# Nanobody design against a bacterial translation initiation factor

The target is a bacterial translation initiation factor, possibly a single domain of it.

Target sequence: MSKSNIVFSTDPDFNNQNTNSIEQKNSSKQDLRVHLDRRKGGKIVTLIRGFNGSNKDLIELCSAMKRKFSIGGSVKEGTILLQGNIREKVIEFLKLSGHNAKPSGG

Starting nanobody, numbered sequentially along the chain: QVQLVQSGGGLVQAGGSLRLSCAASVRDFSSTLFGWYRQAPGKQRELVADIFGGFGPHYADSGKGRFTISRDNAKNTVYLQMNRLKPEDTAVYYCHAEILGGSVEKAWGQGTQVTVSS

Backbone model:
């Protein structure tokens, strides 16, 4: 699973639980914070914190942003690091993806 | 659950044009990251173009200036218009969708052969 689909659904991707389970669609919504960090040599990176899903899903989210924005980036210790000063674009991306996202720091 | 059904491919002479279509069954079309990928024989599958909400399209260098990704929200369909085709554009083209929640969902279309003859 990855995913995404029946083959995995993954993972388990499913629908049928008991009535005591609220559809986990909303549990996929994360409360993310996006920070600009100045690194060695004056480079700026954009950090995304607060993700509580699996590391695999965090890596996939990072990968999608790297492709969409044509930038470098990685995942380290539950945090996505993206090259550059792109905090506003990242917040918009995360909101379009269904997350809460707000700036932090700066 | 995301399902993607492609149409459009075929054989065309160099310099010609084709439009690929990808009809999507998704709950929230505007919040889905759509892309077109291609895979030529013996090569890795590579991104051609993608489109996501208000960000608009992004293109890989191989088709920049010749290819246009677009979408029709009323028909839940994504298109790839390919102009001035070259033999090196010959590949199987795949539509791809990602829903980037806390649990990422991905789907591929069935693939469409595009063959460009010289």
């Amino acid at each position: 699973m990855s995913k995404s689909n029946i083959v995995f659904s993954t993972d388990p991707d499913f629908n049928n639980q008991n009535t005591n389970s609220i559809e986990q669609k909303n549990s996929s919504k994360q409360d993310l914070r996006v920070h600009l960090d100045r690194r060695k040599g004056g480079k700026i990176v954009t950090l995304i914190r607060g993700f509580n899903g699996s590391n695999k899903d965090l890596i996939e989210l990072c990968s999608a942003m790297k492709r969409k924005f044509s930038i470098g980036g990685s995942v380290k210790e539950g945090t996505i690091l993206l090259q550059g000063n792109i905090r506003e674009k990242v917040i918009e991306f995360l909101k379009l993806s269904g997350h809460n996202a707000k700036p932090s720091g700066g | 659950q995301v399902q993607l059904v492609q149409s459009g491919g075929g054989l065309v002479q160099a310099g010609g044009s084709l439009r690929l279509s990808c009809a999507a069954s998704v709950r929230d079309f505007s919040s889905t990251l759509f892309g077109w990928y291609r895979q030529a024989p013996g090569k890795q599958r590579e991104l051609v173009a993608d489109i996501f909400g208000g960000f608009g399209p992004h293109y890989a260098d191989s088709g920049k200036g010749r290819f246009t990704i677009s979408r029709d929200n009323a028909k839940n369909t994504v298109y790839l218009q390919m102009n001035r085709l070259k033999p090196e554009d010959t590949a199987v083209y795949y539509c791809h969708a990602e829903i980037l929640g806390g649990s990422v969902e991905k789907a591929w279309g069935q693939g469409t052969q595009v063959t460009v003859s010289s």

All structures here are computer models, and every binding effect is predicted from them rather than measured.

## 1. P57K

The CDR2 mutation P57K ranks lower than the starting design, the first baseline. Proline and lysine both only graze target K68, and a backbone hydrogen bond gained between binder G102 and target S27 does not rescue the variant. The contacts leave the drop unexplained, though proline may help hold CDR2 in shape.

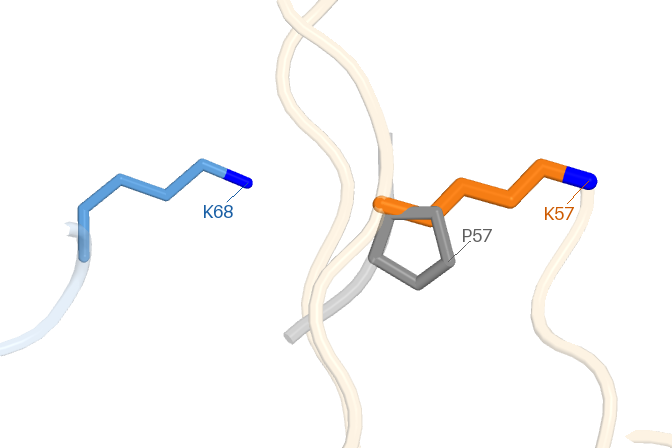
P57K beside target K68, with the old side chain in gray, the new one in orange and target residues in blue. In every panel, a dashed line is a polar contact in that particular model; the description keeps to bonds found in a majority of the models.

## 2. V104I and K106R

Together, V104I and K106R in CDR3 are predicted to weaken binding greatly. In the baseline, V104 packs against target D57 and E60 and hydrogen-bonds to D57 through its backbone, while K106 forms a salt bridge with E60. The variant has no reliable pose. Both replacements are conservative but larger, so the fit may be tight, although neither can be blamed individually.

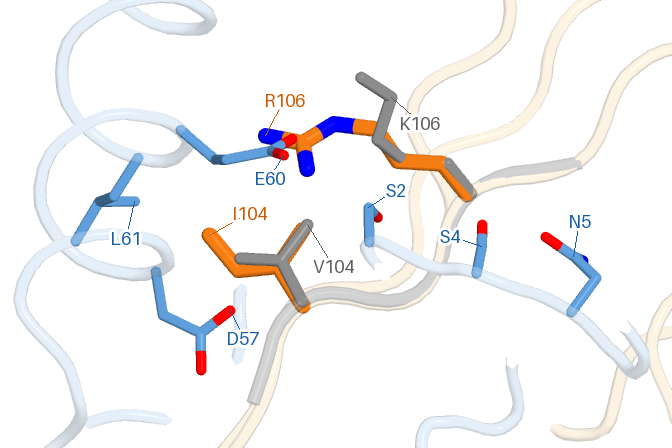
V104I and K106R overlaid on the baseline pose, near target D57, E60 and L61.

## 3. E105D

With E105D in CDR3, the design ranks much lower. E105 has no consistent contact with the target, yet shortening it while keeping its charge leaves the model unable to place the binder confidently. No lost contact explains this; an effect on loop conformation is one possibility.

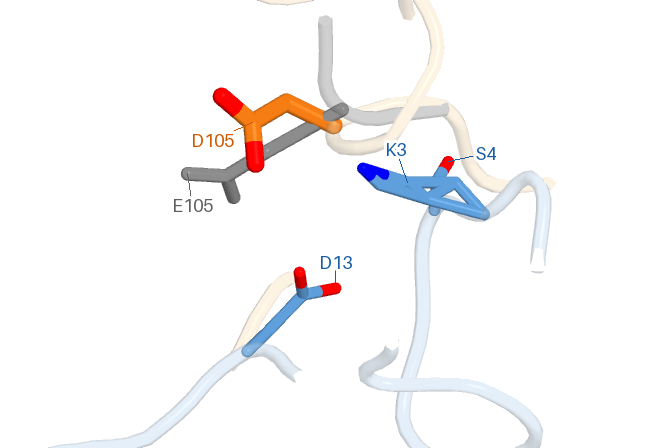
E105D overlaid on the baseline pose, with target K3, S4 and D13.

## 4. S30D and S31D

The CDR1 pair S30D and S31D is predicted to be strongly deleterious. Originally, S30 brushes target L96 and S31 hydrogen-bonds to its backbone, whereas the variant's binding mode is uncertain. Two carboxylates may suit this hydrophobic neighbor poorly, and aspartate cannot donate a hydrogen bond as the serine hydroxyl can.

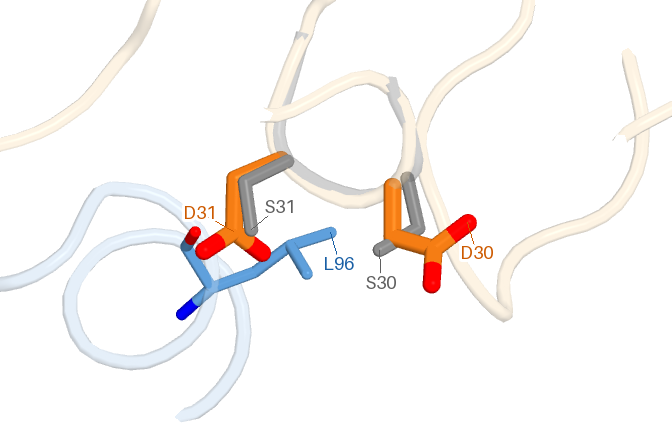
S30D and S31D overlaid on the baseline pose, next to target L96.

## 5. G101Y

Introducing G101Y in CDR3 makes the modelled interaction weaker. The glycine lies lightly against target S28, S97 and H99, and no dependable pose emerges with tyrosine. The loop may need glycine's small size or its unusual backbone freedom here.

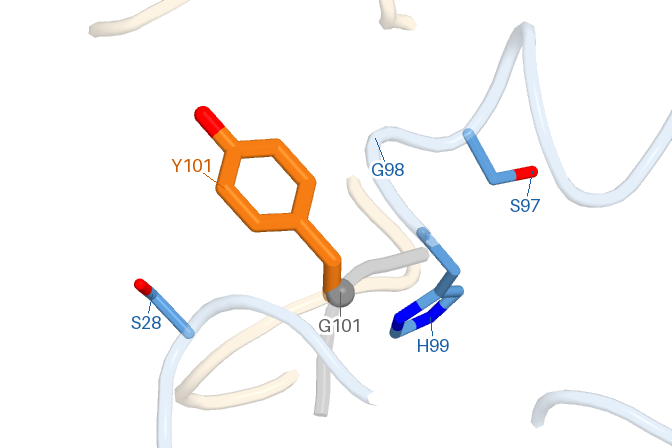
G101Y with target S28, S97, G98 and H99.

## 6. H58T

H58T in CDR2 is predicted to strengthen binding and becomes the baseline. Histidine hydrogen-bonds to target S70, while threonine bonds to K68 instead, joining binder D50 and G56 around that lysine. Elsewhere, binder G101 gains a backbone hydrogen bond with target S97, and framework Y37 loses its bond to target R67. A short polar side chain seems well suited to engaging K68.

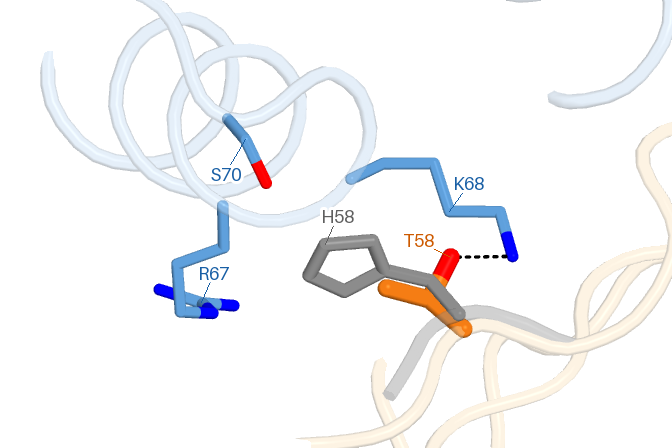
H58T with target R67, K68 and S70.

## 7. P57K

Tried on the baseline that carries T58, P57K ranks far lower. The proline still makes only glancing contact with target K68, but this time the lysine variant cannot be positioned with confidence. A second loss supports the idea that P57 matters for CDR2 geometry.

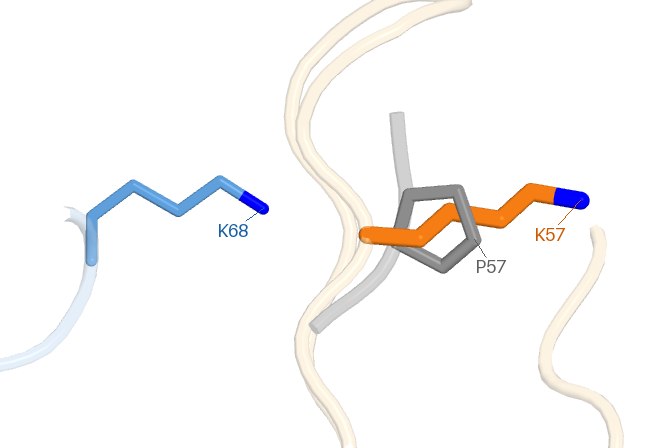
P57K overlaid on the baseline pose, near target K68.

## 8. F52Y and G102S

The modelled interaction gets much weaker with F52Y in CDR2 and G102S in CDR3. F52 packs against target F93, L96 and S97; tyrosine keeps the F93 and L96 packing and adds hydrogen bonds to S97 and the F93 backbone. Position 102 goes from light contacts to a hydrogen bond with the backbone of target S27. However, the pose shifts and binder G101 loses its bond to S97. Extra hydrogen bonds may not repay a disturbed fit.

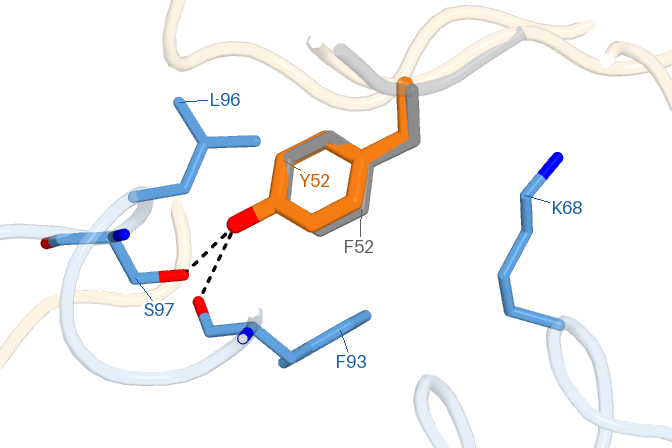
F52Y with target K68, F93, L96 and S97, the old binder overlaid on the new pose.

## 9. G102L and K106N

Combining G102L and K106N in CDR3 is predicted to be highly deleterious. Leucine packs against target N26 and S28, where glycine made only slight contact. Asparagine, shorter and neutral, hardly reaches target E60, so the packing and salt bridge of K106 disappear. That loss is a plausible cause, though replacing the glycine could also contribute.

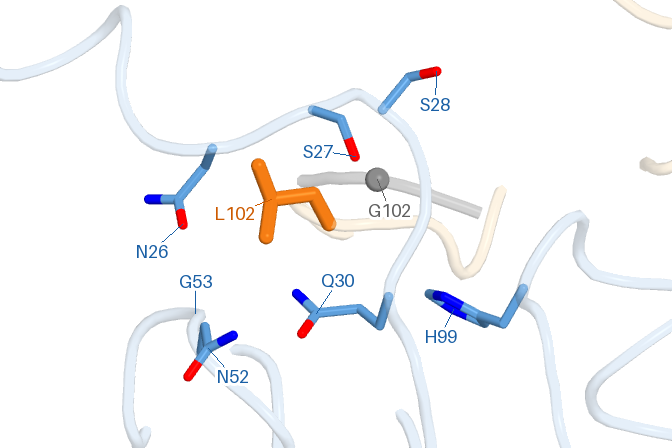
G102L among target N26, S27, S28 and H99.

## 10. G56P

G56P in CDR2 ranks higher and is carried forward with T58. Both glycine and proline hydrogen-bond to target K68 through the backbone, so the contacts do not account for the gain. Proline restricts backbone rotation and, next to P57, may hold the loop in its binding shape.

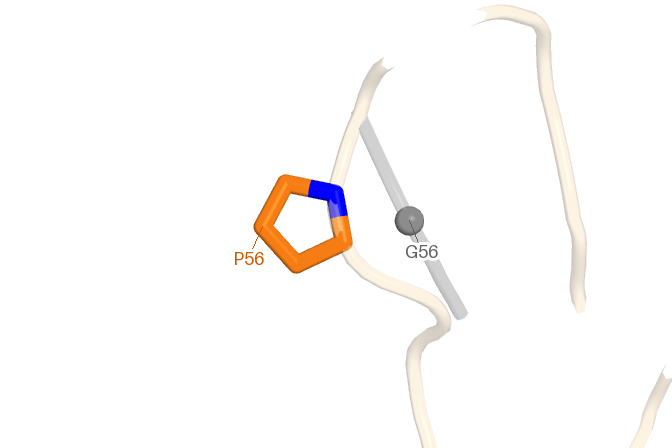
G56P, with no target residue close enough to be drawn.

## 11. L33P

In CDR1, L33P is predicted to weaken binding sharply. Leucine only skims target A64 and R67, yet the proline variant has no trustworthy pose. Proline removes a backbone hydrogen-bond donor and much of the side chain's reach, either of which could unsettle the binding surface.

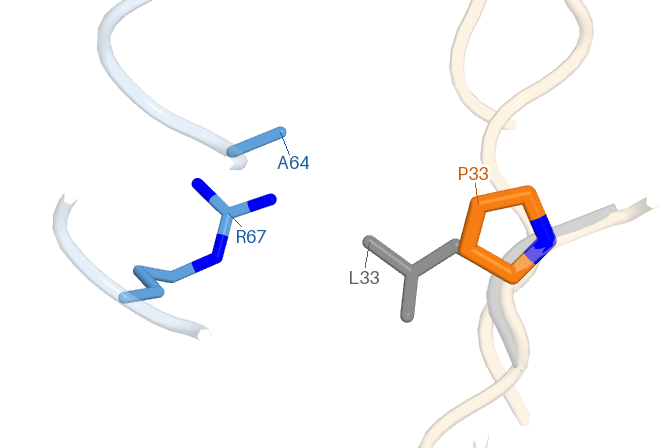
L33P overlaid on the baseline pose, near target A64 and R67.

## 12. V104R

The design ranks much lower with V104R in CDR3. Valine packs against target D57 and E60, with a backbone hydrogen bond to D57. Arginine might seem a natural partner for these acids, but it yields no convincing pose. The site appears to favor a compact side chain over a complementary charge.

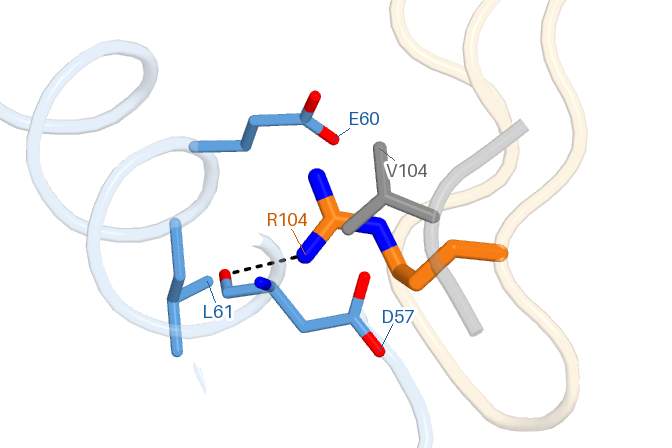
V104R with target D57, E60 and L61.

## 13. F55T and P57I

F55T and P57I, both in CDR2, make the modelled interaction far weaker, and the binder's placement becomes uncertain. F55 packs against target K68, F69, E92, F93 and L96, a surface that threonine is probably too small to cover. P57, which grazes K68, has already proved sensitive, so the loss cannot be assigned to F55T alone.

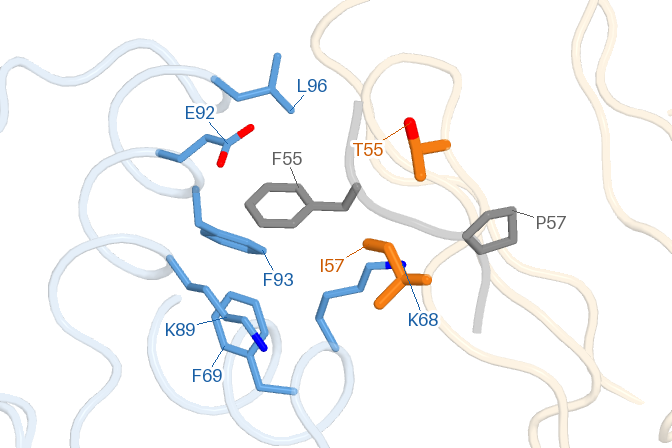
F55T and P57I overlaid on the baseline pose, with target K68, F69, E92, F93 and L96.

## 14. L33D

L33D in CDR1 is predicted to be very deleterious. Leucine's light contacts with target A64 and R67 give way to an unresolved binding mode, even though aspartate could in principle pair with R67. Together with L33P, this suggests that leucine's shape and hydrophobicity support the interface indirectly.

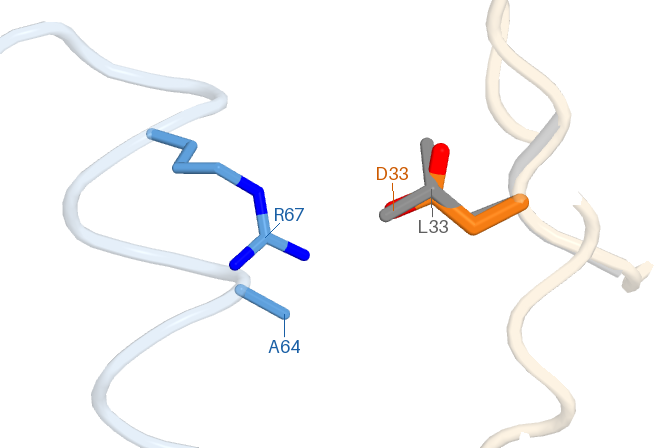
L33D overlaid on the baseline pose, beside target A64 and R67.

## 15. K106L

On its own, K106L in CDR3 ranks lower. Lysine packs against target E60 and forms a salt bridge with it, while leucine scarcely makes contact. Binder L33 gains packing against target F93, and binder E98 no longer sits close to the like-charged E60, but these changes apparently do not make up for the lost ion pair.

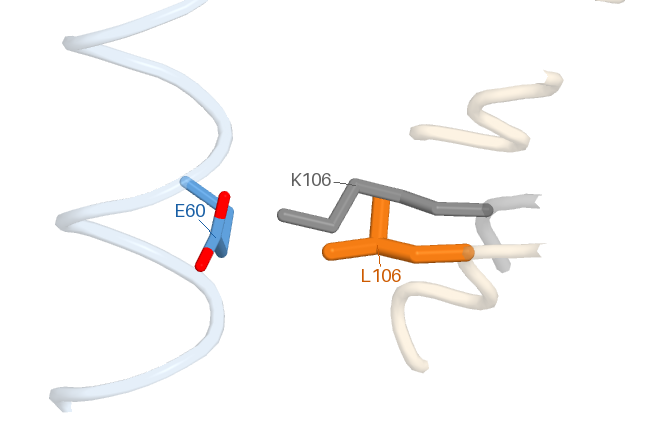
K106L next to target E60.

## 16. L33W and G101Y

Pairing L33W in CDR1 with G101Y in CDR3 is predicted to weaken binding substantially. Tryptophan packs against target A64, R67 and K68, more extensively than leucine did. Tyrosine packs against target S97, G98 and H99, replacing glycine's backbone bond to S97. The pose shifts, and binder P56 and T58 both lose their hydrogen bonds to K68. The added bulk seems to buy packing at the expense of the CDR2 anchor.

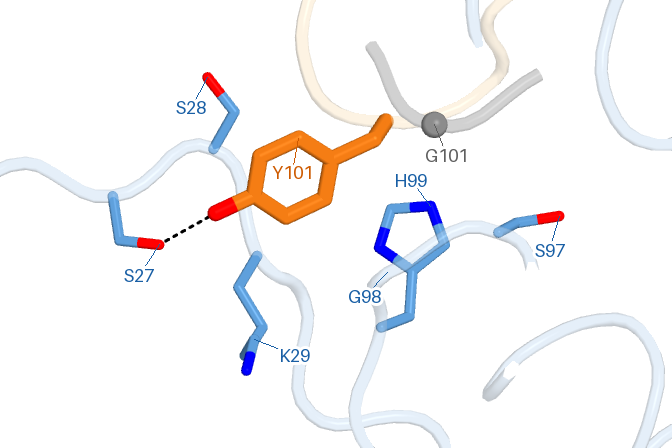
G101Y with target S28, S97, G98 and H99.

## 17. P57L

With P57L in CDR2, the modelled interaction gets much weaker. Proline's contact with target K68 is marginal, yet the leucine variant finds no reliable pose. Since a hydrophobic replacement fares poorly just as a charged one does, the proline ring's constraint on the backbone is probably what counts.

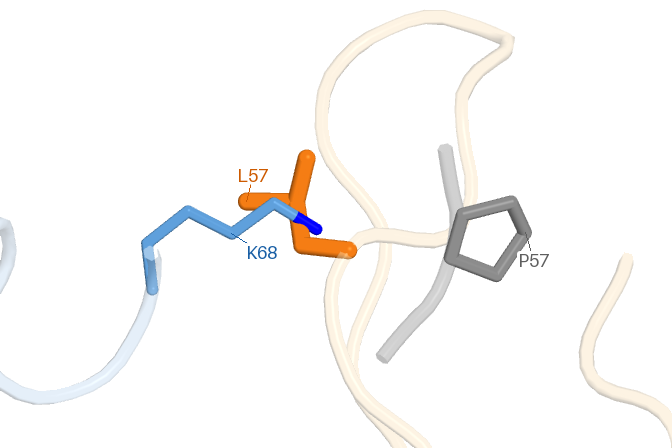
P57L overlaid on the baseline pose, beside target K68.

## 18. S103V and E105R

The CDR3 mutations S103V and E105R are together predicted to be beneficial, and both join the baseline. Serine brushes target S28 and D57, and valine only D57. Neither residue at position 105 contacts the target consistently, and binder G101 loses its backbone bond to target S97. The contacts do not explain the gain. Valine may stiffen the loop, or the charge reversal may suit the acidic region around target D57 and E60, but neither mutation is tested alone.

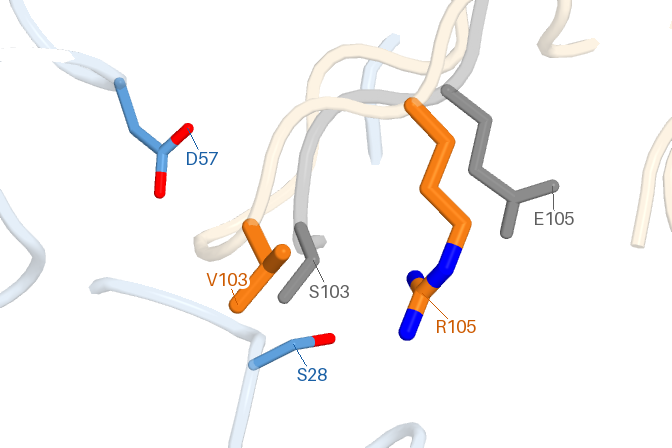
S103V and E105R with target S28 and D57.

## 19. G101S

G101S in CDR3 ranks lower than the baseline. Glycine lightly contacts target S28, F51, S97 and H99, and serine is similarly loose against S97, G98 and H99. Meanwhile, binder T58 loses a hydrogen bond to the backbone of target K68. With a small replacement losing ground as well as a large one, glycine's backbone freedom may be important.

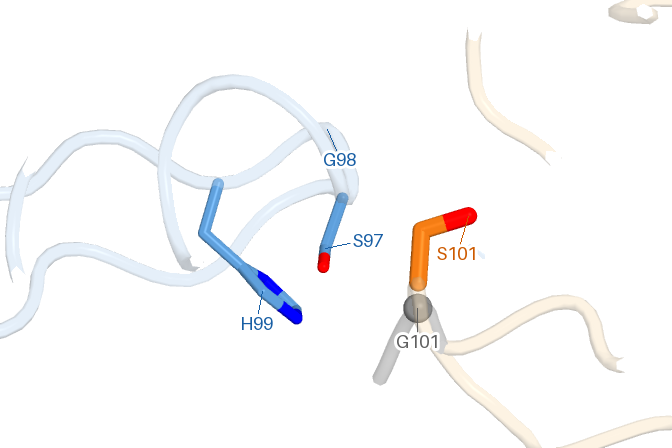
G101S with target S97, G98 and H99.

## The best design

The best design comes from trial 18. It carries G56P, H58T, S103V and E105R, ranks far higher than the start, and has a confidently predicted interface.

Final sequence: QVQLVQSGGGLVQAGGSLRLSCAASVRDFSSTLFGWYRQAPGKQRELVADIFGGFPPTYADSGKGRFTISRDNAKNTVYLQMNRLKPEDTAVYYCHAEILGGVVRKAWGQGTQVTVSS

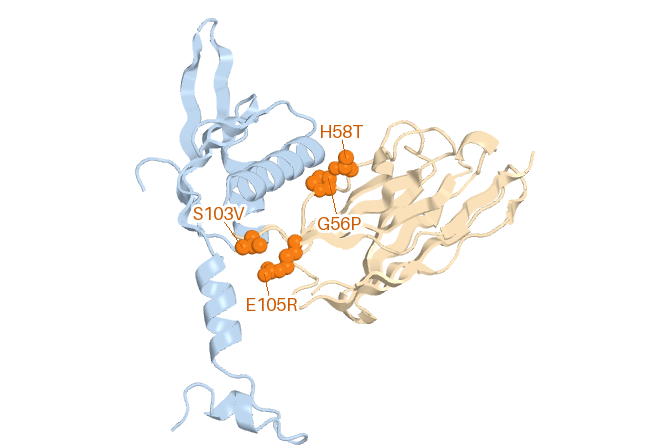
The final complex, with the target in pale blue, the binder in pale orange and the side chains that differ from the start as orange spheres.

## What this target wants from a binder

The predictions favor hydrophobic side chains against the target's helices. Binder F52 and F55 cover target F93 and L96, while binder L100 packs against target L61, A64 and F93. These roles rest mainly on modelled contacts, since none of the three is mutated alone.

Polar anchors surround this core. Target K68 takes a salt bridge from binder D50 and hydrogen bonds from the P56 backbone and the short side chain of T58. Target R67 pairs with binder E98 and, in the final model, Y37, while binder S31 bonds to the backbone of target L96. At target D57 and E60, the predictions favor a compact valine at binder position 104 and a lysine at 106.

Binder residues with little direct contact also matter: the models prefer proline at 56 and 57, leucine at 33, glycine at 101, and V103 together with R105. They disfavor aspartate at 33, 105 or the 30–31 pair, arginine at 104, and added bulk or hydrogen bonds that come with a shifted pose.